# Side-chain changes in a nanobody against UPF0342 protein EDD71_105161

The target was UPF0342 protein EDD71_105161 from Clostridiaceae.

Target sequence: MSVYDKAHELARALKVAPEVVEYKRALDKIKANEKNKKMVDDFRNKQIEMYKLKMEGKEPSKEQMDAINNLMGIISLNSDIREFLGAEMRFSRLWEDIMKILGDAVDIDLDFGQNK

Starting nanobody, numbered sequentially rather than by an antibody scheme: QVQLQESGGGLVQPGGSLRLSCAASGFTVSDYAMGWFRQAPGKEREFVAASIWEIGLTNYADSVKGRFTISTDNAKNTVYLQMNSLNSGDTAVYYCAAGRPGGLYILLAEFYDYWGQGTQVTVSS

Predicted starting complex, target first:
């Protein structure tokens, strides 16, 4: 049995996984409302900024902290965006778990000095 | 193995203060996102405060901003919620929660993998 046969089996399982199905559905709902889509995009960019600072060993500025906290406050009152973020989080955790399983199996250190 | 133990709840008069504690075991609080949620009778559990120590972020629900402060004592592996200027709307069971870092989903209860048993806070009129 080839590695490729097993990869196709995994792909079929992912296609019907609740985390994937719910994420796709929630994403379509967000895209249908331009205001919500913009807020989700902004939130995602701020997540990226925050983790980028961490990778660089830097602290967020007060302005960066205030910006993300204000956006989180607005998001907390929007049930569609909260539903989407929940679906995204569940998908991301599934994906991370799968990547960890694969990474542990091959045991190759490709992160030369990153985060160390 | 992982445990969260809240303490410090009780009865307090309006305008008073309480400090809730959350002692953690089985993990290091500085490696996790730590949050406080509350649930009043007949209401859904709601976000109160959270901290992602990994990136130095703290966030508060609008209803508690300026009155509540989340903090940590890493030596005791304990998270605190200082609650000042309490009013009747703050009456609830307060829960400590911990979630693995991996995004800014701290407002969502489902983000958190581990929960304490809760401690009752009652603000009497």
């Amino acid at each position: 049995m080839s590695v490729y046969d097993k990869a196709h089996e995994l792909a079929r399982a992912l296609k019907v996984a609740p985390e994937v199905v719910e994420y796709k559905r929630a994403l379509d709902k967000i895209k249908a409302n331009e205001k919500n889509k913009k807020m989700v995009d902004d939130f995602r960019n701020k997540q990226i900024e925050m983790y980028k600072l961490k990778m660089e060993g830097k602290e967020p500025s007060k302005e960066q902290m205030d910006a993300i906290n204000n956006l989180m406050g607005i998001i907390s009152l929007n049930s569609d965006i909260r539903e989407f973020l929940g679906a995204e989080m569940r998908f991301s955790r599934l994906w991370e778990d799968i990547m960890k399983i694969l990474g542990d199996a091959v045991d190759i250190d490709l992160d030369f000095g990153q985060n160390k | 193995q992982v445990q969260l133990q809240e303490s410090g709840g009780g009865l307090v008069q309006p305008g008073g203060s309480l400090r809730l504690s959350c002692a953690a075991s089985g993990f290091t609080v500085s490696d996790y996102a730590m949050g406080w949620f509350r649930q009043a009778p007949g209401k859904e559990r709601e976000f109160v405060a959270a901290s992602i120590w990994e990136i130095g972020l703290t966030n508060y629900a609008d209803s508690v901003k300026g009155r509540f402060t989340i903090s940590t004592d890493n030596a005791k592996n304990t998270v605190y919620l200082q609650m000042n200027s309490l009013n009747s709307g703050d009456t609830a069971v307060y829960y400590c929660a911990a979630g693995r870092p991996g995004g800014l989903y701290i407002l969502l209860a489902e983000f958190y993998d581990y929960w304490g048993q809760g401690t009752q806070v009652t603000v009497s009129s």

All structures and binding outcomes here are computational estimates, not measurements.

## G56S, R100K, G102P and Y105P

Together, G56S in CDR2 and R100K, G102P and Y105P in CDR3 were predicted to impair binding relative to the starting design, the initial baseline. Tyr105 had packed against target Leu85, Glu88 and Met89 and hydrogen-bonded to Glu88, whereas proline kept only Leu85. The pose shifted, and new interactions, including a salt bridge from Lys100 to target Glu96, apparently did not compensate.

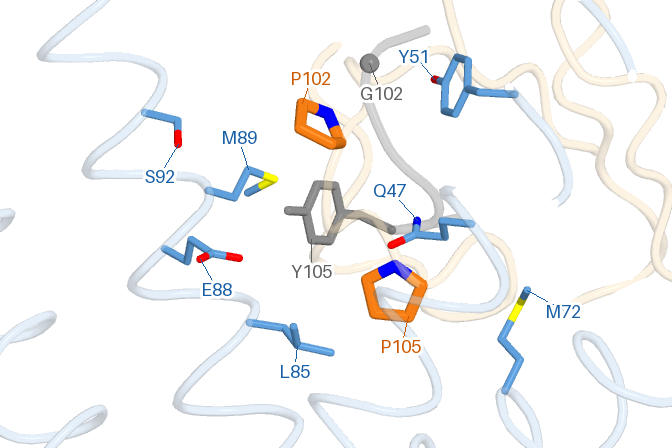
Y105P and G102P near target Tyr51, Leu85, Glu88 and Met89, with old side chains gray, new ones orange and target residues blue. Throughout, dashed lines are the polar contacts of just the one model drawn; only those that persist from model to model count as bonds in the text.

## G102H

On its own, G102H had a negative predicted effect. Glycine had grazed target Tyr51, and histidine added only marginal contact with target Ser92 and Glu96. Meanwhile, binder Glu54 lost its packing against target Lys54.

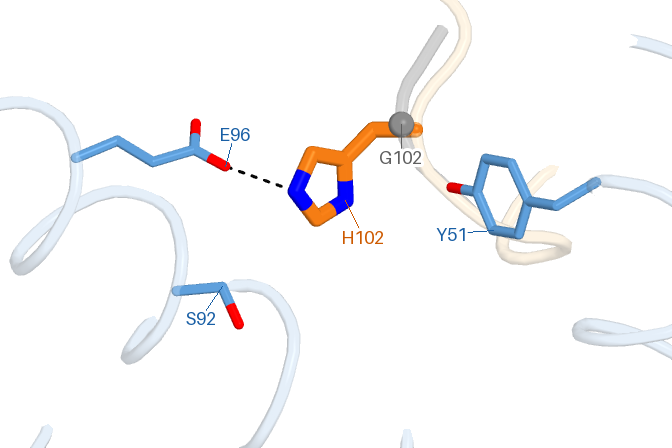
G102H beside target Tyr51, Ser92 and Glu96.

## L57G, F111L and D113L

The variant carrying L57G, F111L and D113L was predicted to bind much more weakly. It could not be placed reliably on the target. In the baseline, Leu57 lay against target Met50 and Met65, Phe111 met target Met89, and Asp113 formed a salt bridge with target Arg93. Losing hydrophobic bulk or the charge pair could have contributed.

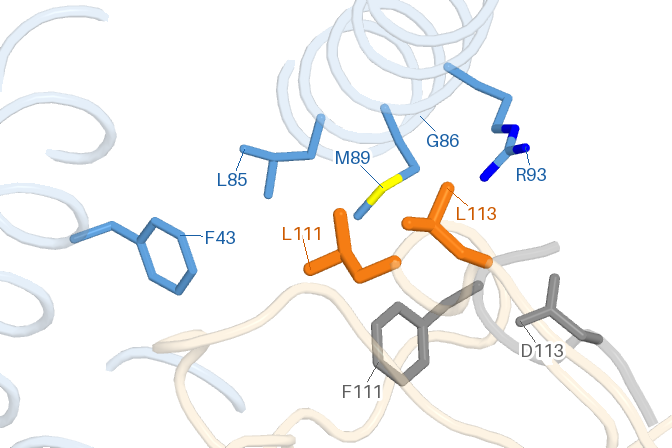
F111L and D113L with target Met89 and Arg93.

## F111I

F111I alone was predicted to be highly damaging. Phenylalanine had packed against target Met89 while its backbone hydrogen-bonded to target Arg93. The isoleucine variant yielded no dependable pose, so its contacts could not explain the loss.

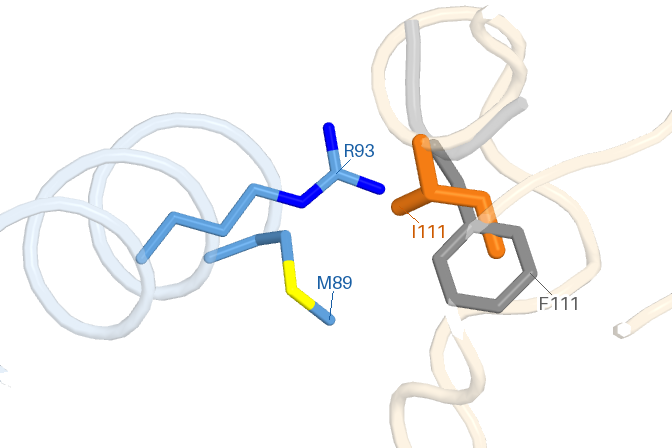
F111I with target Met89 and Arg93.

## T58I, R100K, G102K and D113Y

Combining T58I, R100K, G102K and D113Y was predicted to impair binding severely. The binding geometry was again uncertain. Thr58 had bonded to target Asn69 through its backbone, which isoleucine could in principle also do, but tyrosine could not reproduce the salt bridge from Asp113 to target Arg93. That loss was one possible cause.

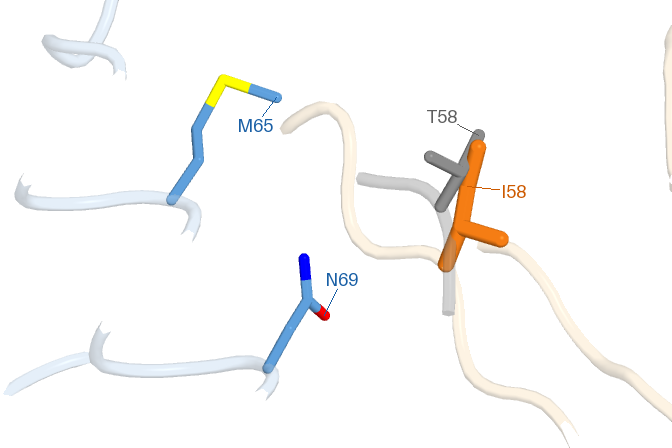
T58I with target Met65 and Asn69.

## L104I

The predicted effect of L104I, a conservative CDR3 change, was strongly negative. Both isomers packed against target Phe43, Gln47 and Ile68, and the variant even gained a salt bridge from Arg100 to target Glu96. The contacts did not account for this outcome.

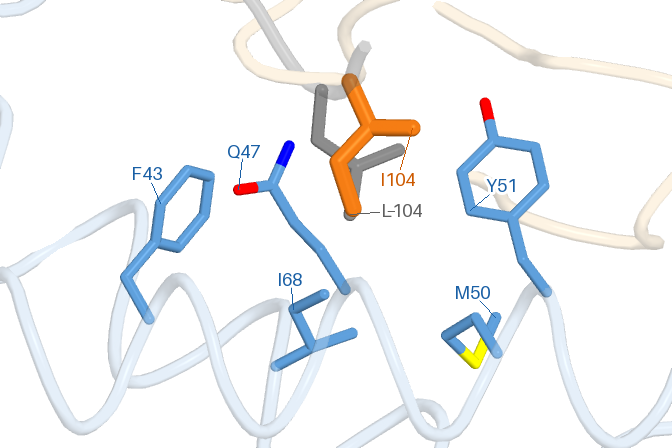
L104I among target Phe43, Gln47 and Ile68.

## I55L, L57F, E110N and D113M

With I55L, L57F, E110N and D113M, the nanobody was predicted to bind far more weakly. No trustworthy pose emerged. The changes reshaped the CDR2 side chains that had covered target Met50, Tyr51, Lys54 and Met65, and removed the carboxylates paired with target Arg90 and Arg93. Either disturbance may have mattered.

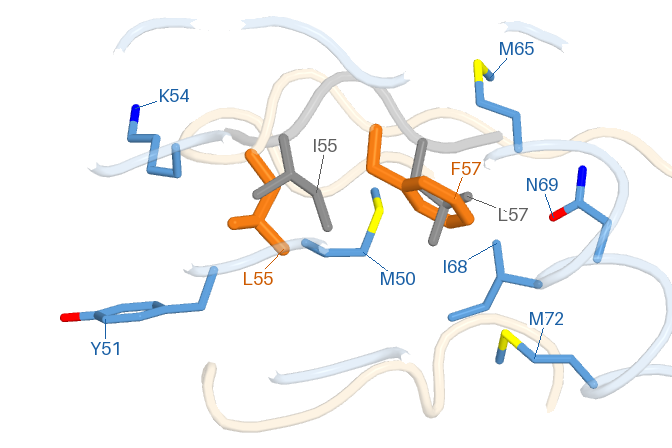
I55L and L57F with target Met50, Tyr51, Lys54 and Met65.

## E54I, G56N, N59I and E110Y

As a set, E54I, G56N, N59I and E110Y were predicted to be damaging, and the starting design remained the baseline. The nanobody adopted a different pose, with position 54 moving from target Lys54 to Asn69. Tyr110 lay against target Glu96, without the salt bridge that glutamate had made to target Arg90. This rearrangement obscured the role of each change.

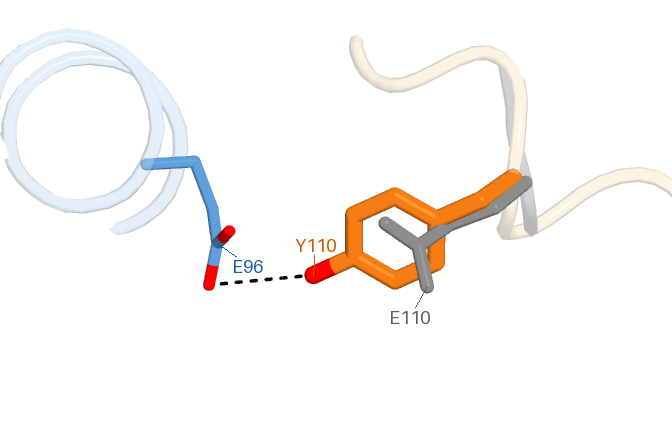
E110Y near target Glu96, with the old binder superimposed on the new pose.

## N59S, L104I, L107I and F111I

Together, N59S, L104I, L107I and F111I were predicted to improve binding, and this variant became the baseline. Ser59 preserved the hydrogen bond to target Asn69. Ile104 gave up target Ile68 but kept Phe43 and Gln47, adding a backbone hydrogen bond to the latter. Ile107 retained target Met72, Ile111 kept the contacts of phenylalanine, and Arg100 gained a backbone hydrogen bond to target Arg93.

L104I and F111I had each been strongly unfavorable alone, so their effects depended on the surrounding sequence. The combination may have let CDR3 settle differently, although no single change could be credited.

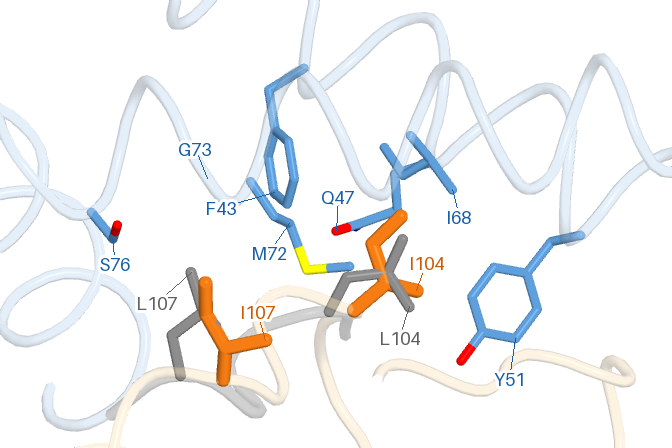
L104I and L107I with target Phe43, Gln47, Met72 and Ser76.

## L108D

L108D was predicted to be advantageous and was carried forward. In the new baseline, Leu108 had only brushed target Arg82 and Gly86, whereas aspartate formed a salt bridge with Arg82. Exchanging an underused hydrophobic group for a complementary charge probably explained the gain, even though binder Tyr105 lost its interactions with target Ser76.

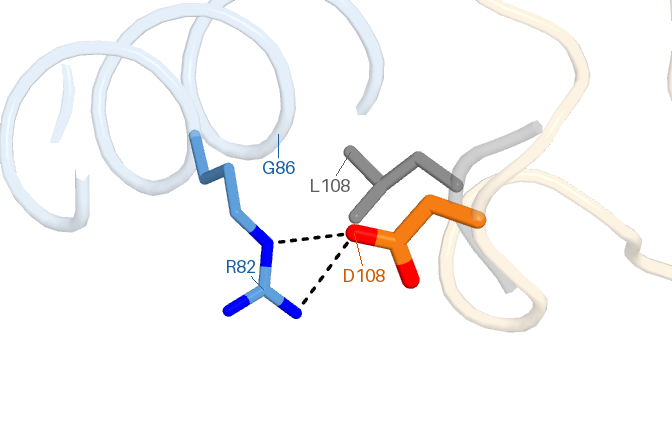
L108D beside target Arg82 and Gly86.

## S59I, G102H and I106T

Adding S59I, G102H and I106T gave a variant predicted to bind more tightly, which became the baseline. Ile59 traded the hydrogen bond to target Asn69 for packing against Asn69 and Met72. His102 rested on target Glu88 and Met89, where glycine had made no stable contact, while position 106 stayed at the fringe of target Met72.

Histidine had not achieved this packing in the starting design, which again suggested a role for context. Backbone hydrogen bonds also appeared from Tyr60 to target Asn69 and from Gly103 to target Tyr51.

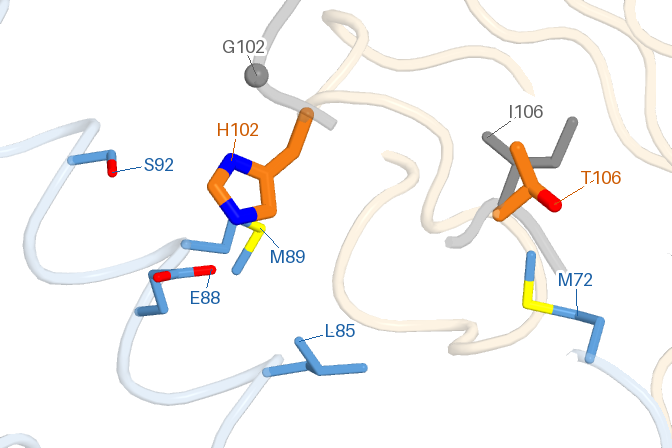
G102H and I106T with target Met72, Glu88 and Met89.

## L57F, R100A, Y105K and I111D

The joint predicted effect of L57F, R100A, Y105K and I111D was strongly negative. No reliable complex was obtained. Leu57 had fitted against target Met50, Met65 and Ile68, and Tyr105 against target Phe43 and Leu85. A larger ring at the first site or a charge at the second may have fitted poorly, and alanine also removed the side chain of Arg100 that had leaned on target Arg93.

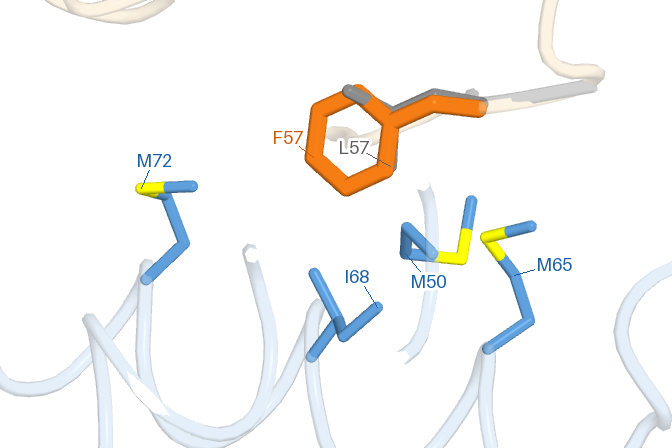
L57F near target Met50, Met65 and Ile68, with the variant superimposed on the earlier design's pose.

## I59V

I59V was predicted to be tolerated, with binding essentially unchanged, and the baseline kept Ile59. Valine lost the packing against target Asn69 but retained Met72, suggesting that the smaller hydrophobic contact was sufficient.

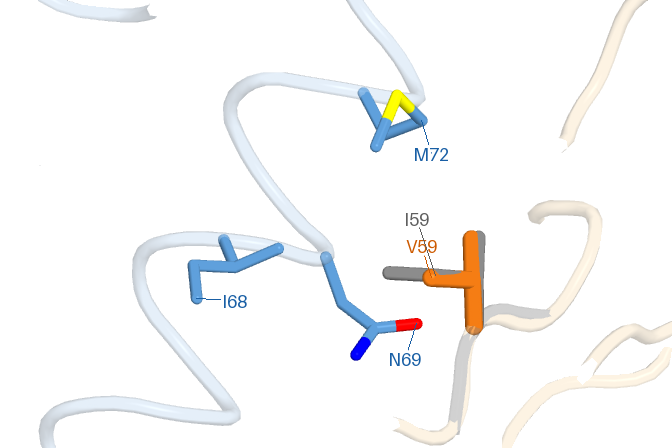
I59V beside target Ile68, Asn69 and Met72.

## L57I, T106S and I111A

Much weaker binding was predicted for L57I, T106S and I111A together. Ile57 kept the partners of leucine, Ala111 kept the backbone bond to target Arg93, and Ser106 lost only a marginal contact. Elsewhere, however, Glu54 and Ile55 both lost packing against target Lys54, and Ile55 also against target Met50. The cost may therefore have arisen indirectly within CDR2.

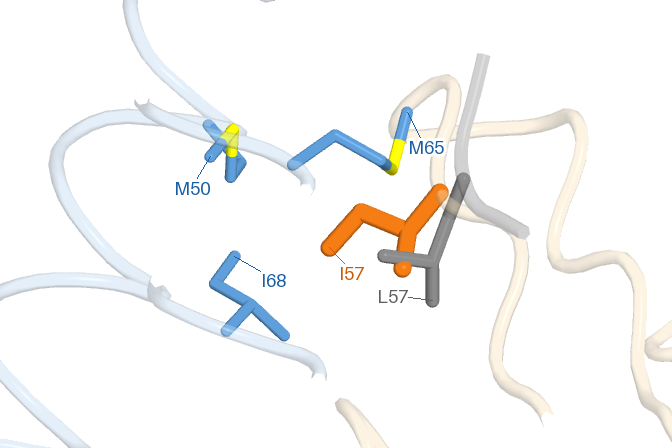
L57I among target Met50, Met65 and Ile68.

## G56F

G56F was predicted to impair binding greatly and was not retained. Glycine had skimmed target Met50, Pro60 and Met65, and phenylalanine packed against these and Lys54. However, the pose shifted: Glu54 and Ile55 lost target Lys54, and Leu57 lost target Met50. The ring seemingly made its contacts at its neighbors' expense.

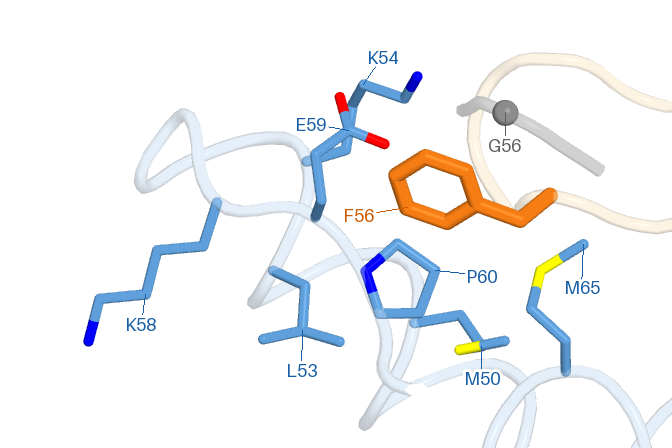
G56F among target Met50, Lys54, Pro60 and Met65.

## The resulting design and the target's preferences

The best design carried N59I, G102H, L104I, I106T, L107I, L108D and F111I. Its interface was modelled with confidence, and it was predicted to bind much more tightly than the starting nanobody.

Final sequence: QVQLQESGGGLVQPGGSLRLSCAASGFTVSDYAMGWFRQAPGKEREFVAASIWEIGLTIYADSVKGRFTISTDNAKNTVYLQMNSLNSGDTAVYYCAAGRPHGIYTIDAEIYDYWGQGTQVTVSS

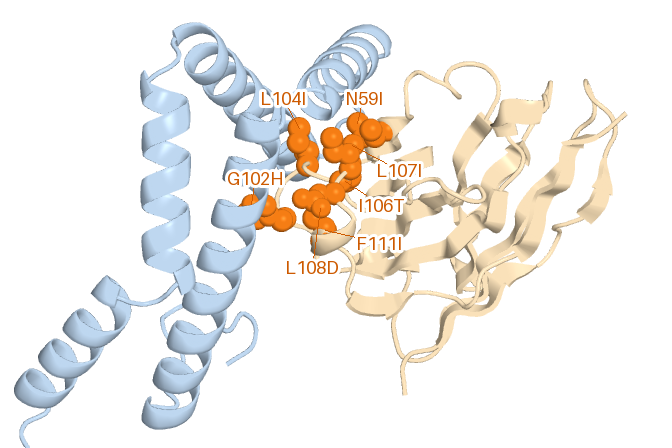
The whole final complex, with the target pale blue, the binder pale orange and side chains that differ from the start as orange spheres.

On this largely helical site, the predictions favored hydrophobic packing combined with acidic partners for the target's arginines. In CDR2, aliphatic Ile55 and Leu57 covered target Met50, Tyr51, Lys54, Met65 and Ile68, while isoleucine or valine at position 59 met target Met72. In CDR3, Ile104 and aromatic Tyr105 shared target Phe43, Ile107 met target Met72, and His102 lay against target Glu88 and Met89. Glu110 and Asp113 paired with target Arg90 and Arg93. Aspartate was also favored at position 108, although its bridge to target Arg82 was not evident in the final model. Backbone hydrogen bonds to target Gln47, Tyr51, Asn69 and Arg93 supplemented these contacts.

The predictions disfavored a bulky ring at position 56. Every variant that replaced Gly56, Leu57, Arg100, Tyr105, Glu110 or Asp113 also fared worse, though mostly with other changes present. Isoleucine at 104 or 111 and histidine at 102 were unfavorable as lone changes to the starting design, and the predictions supported them only in combination.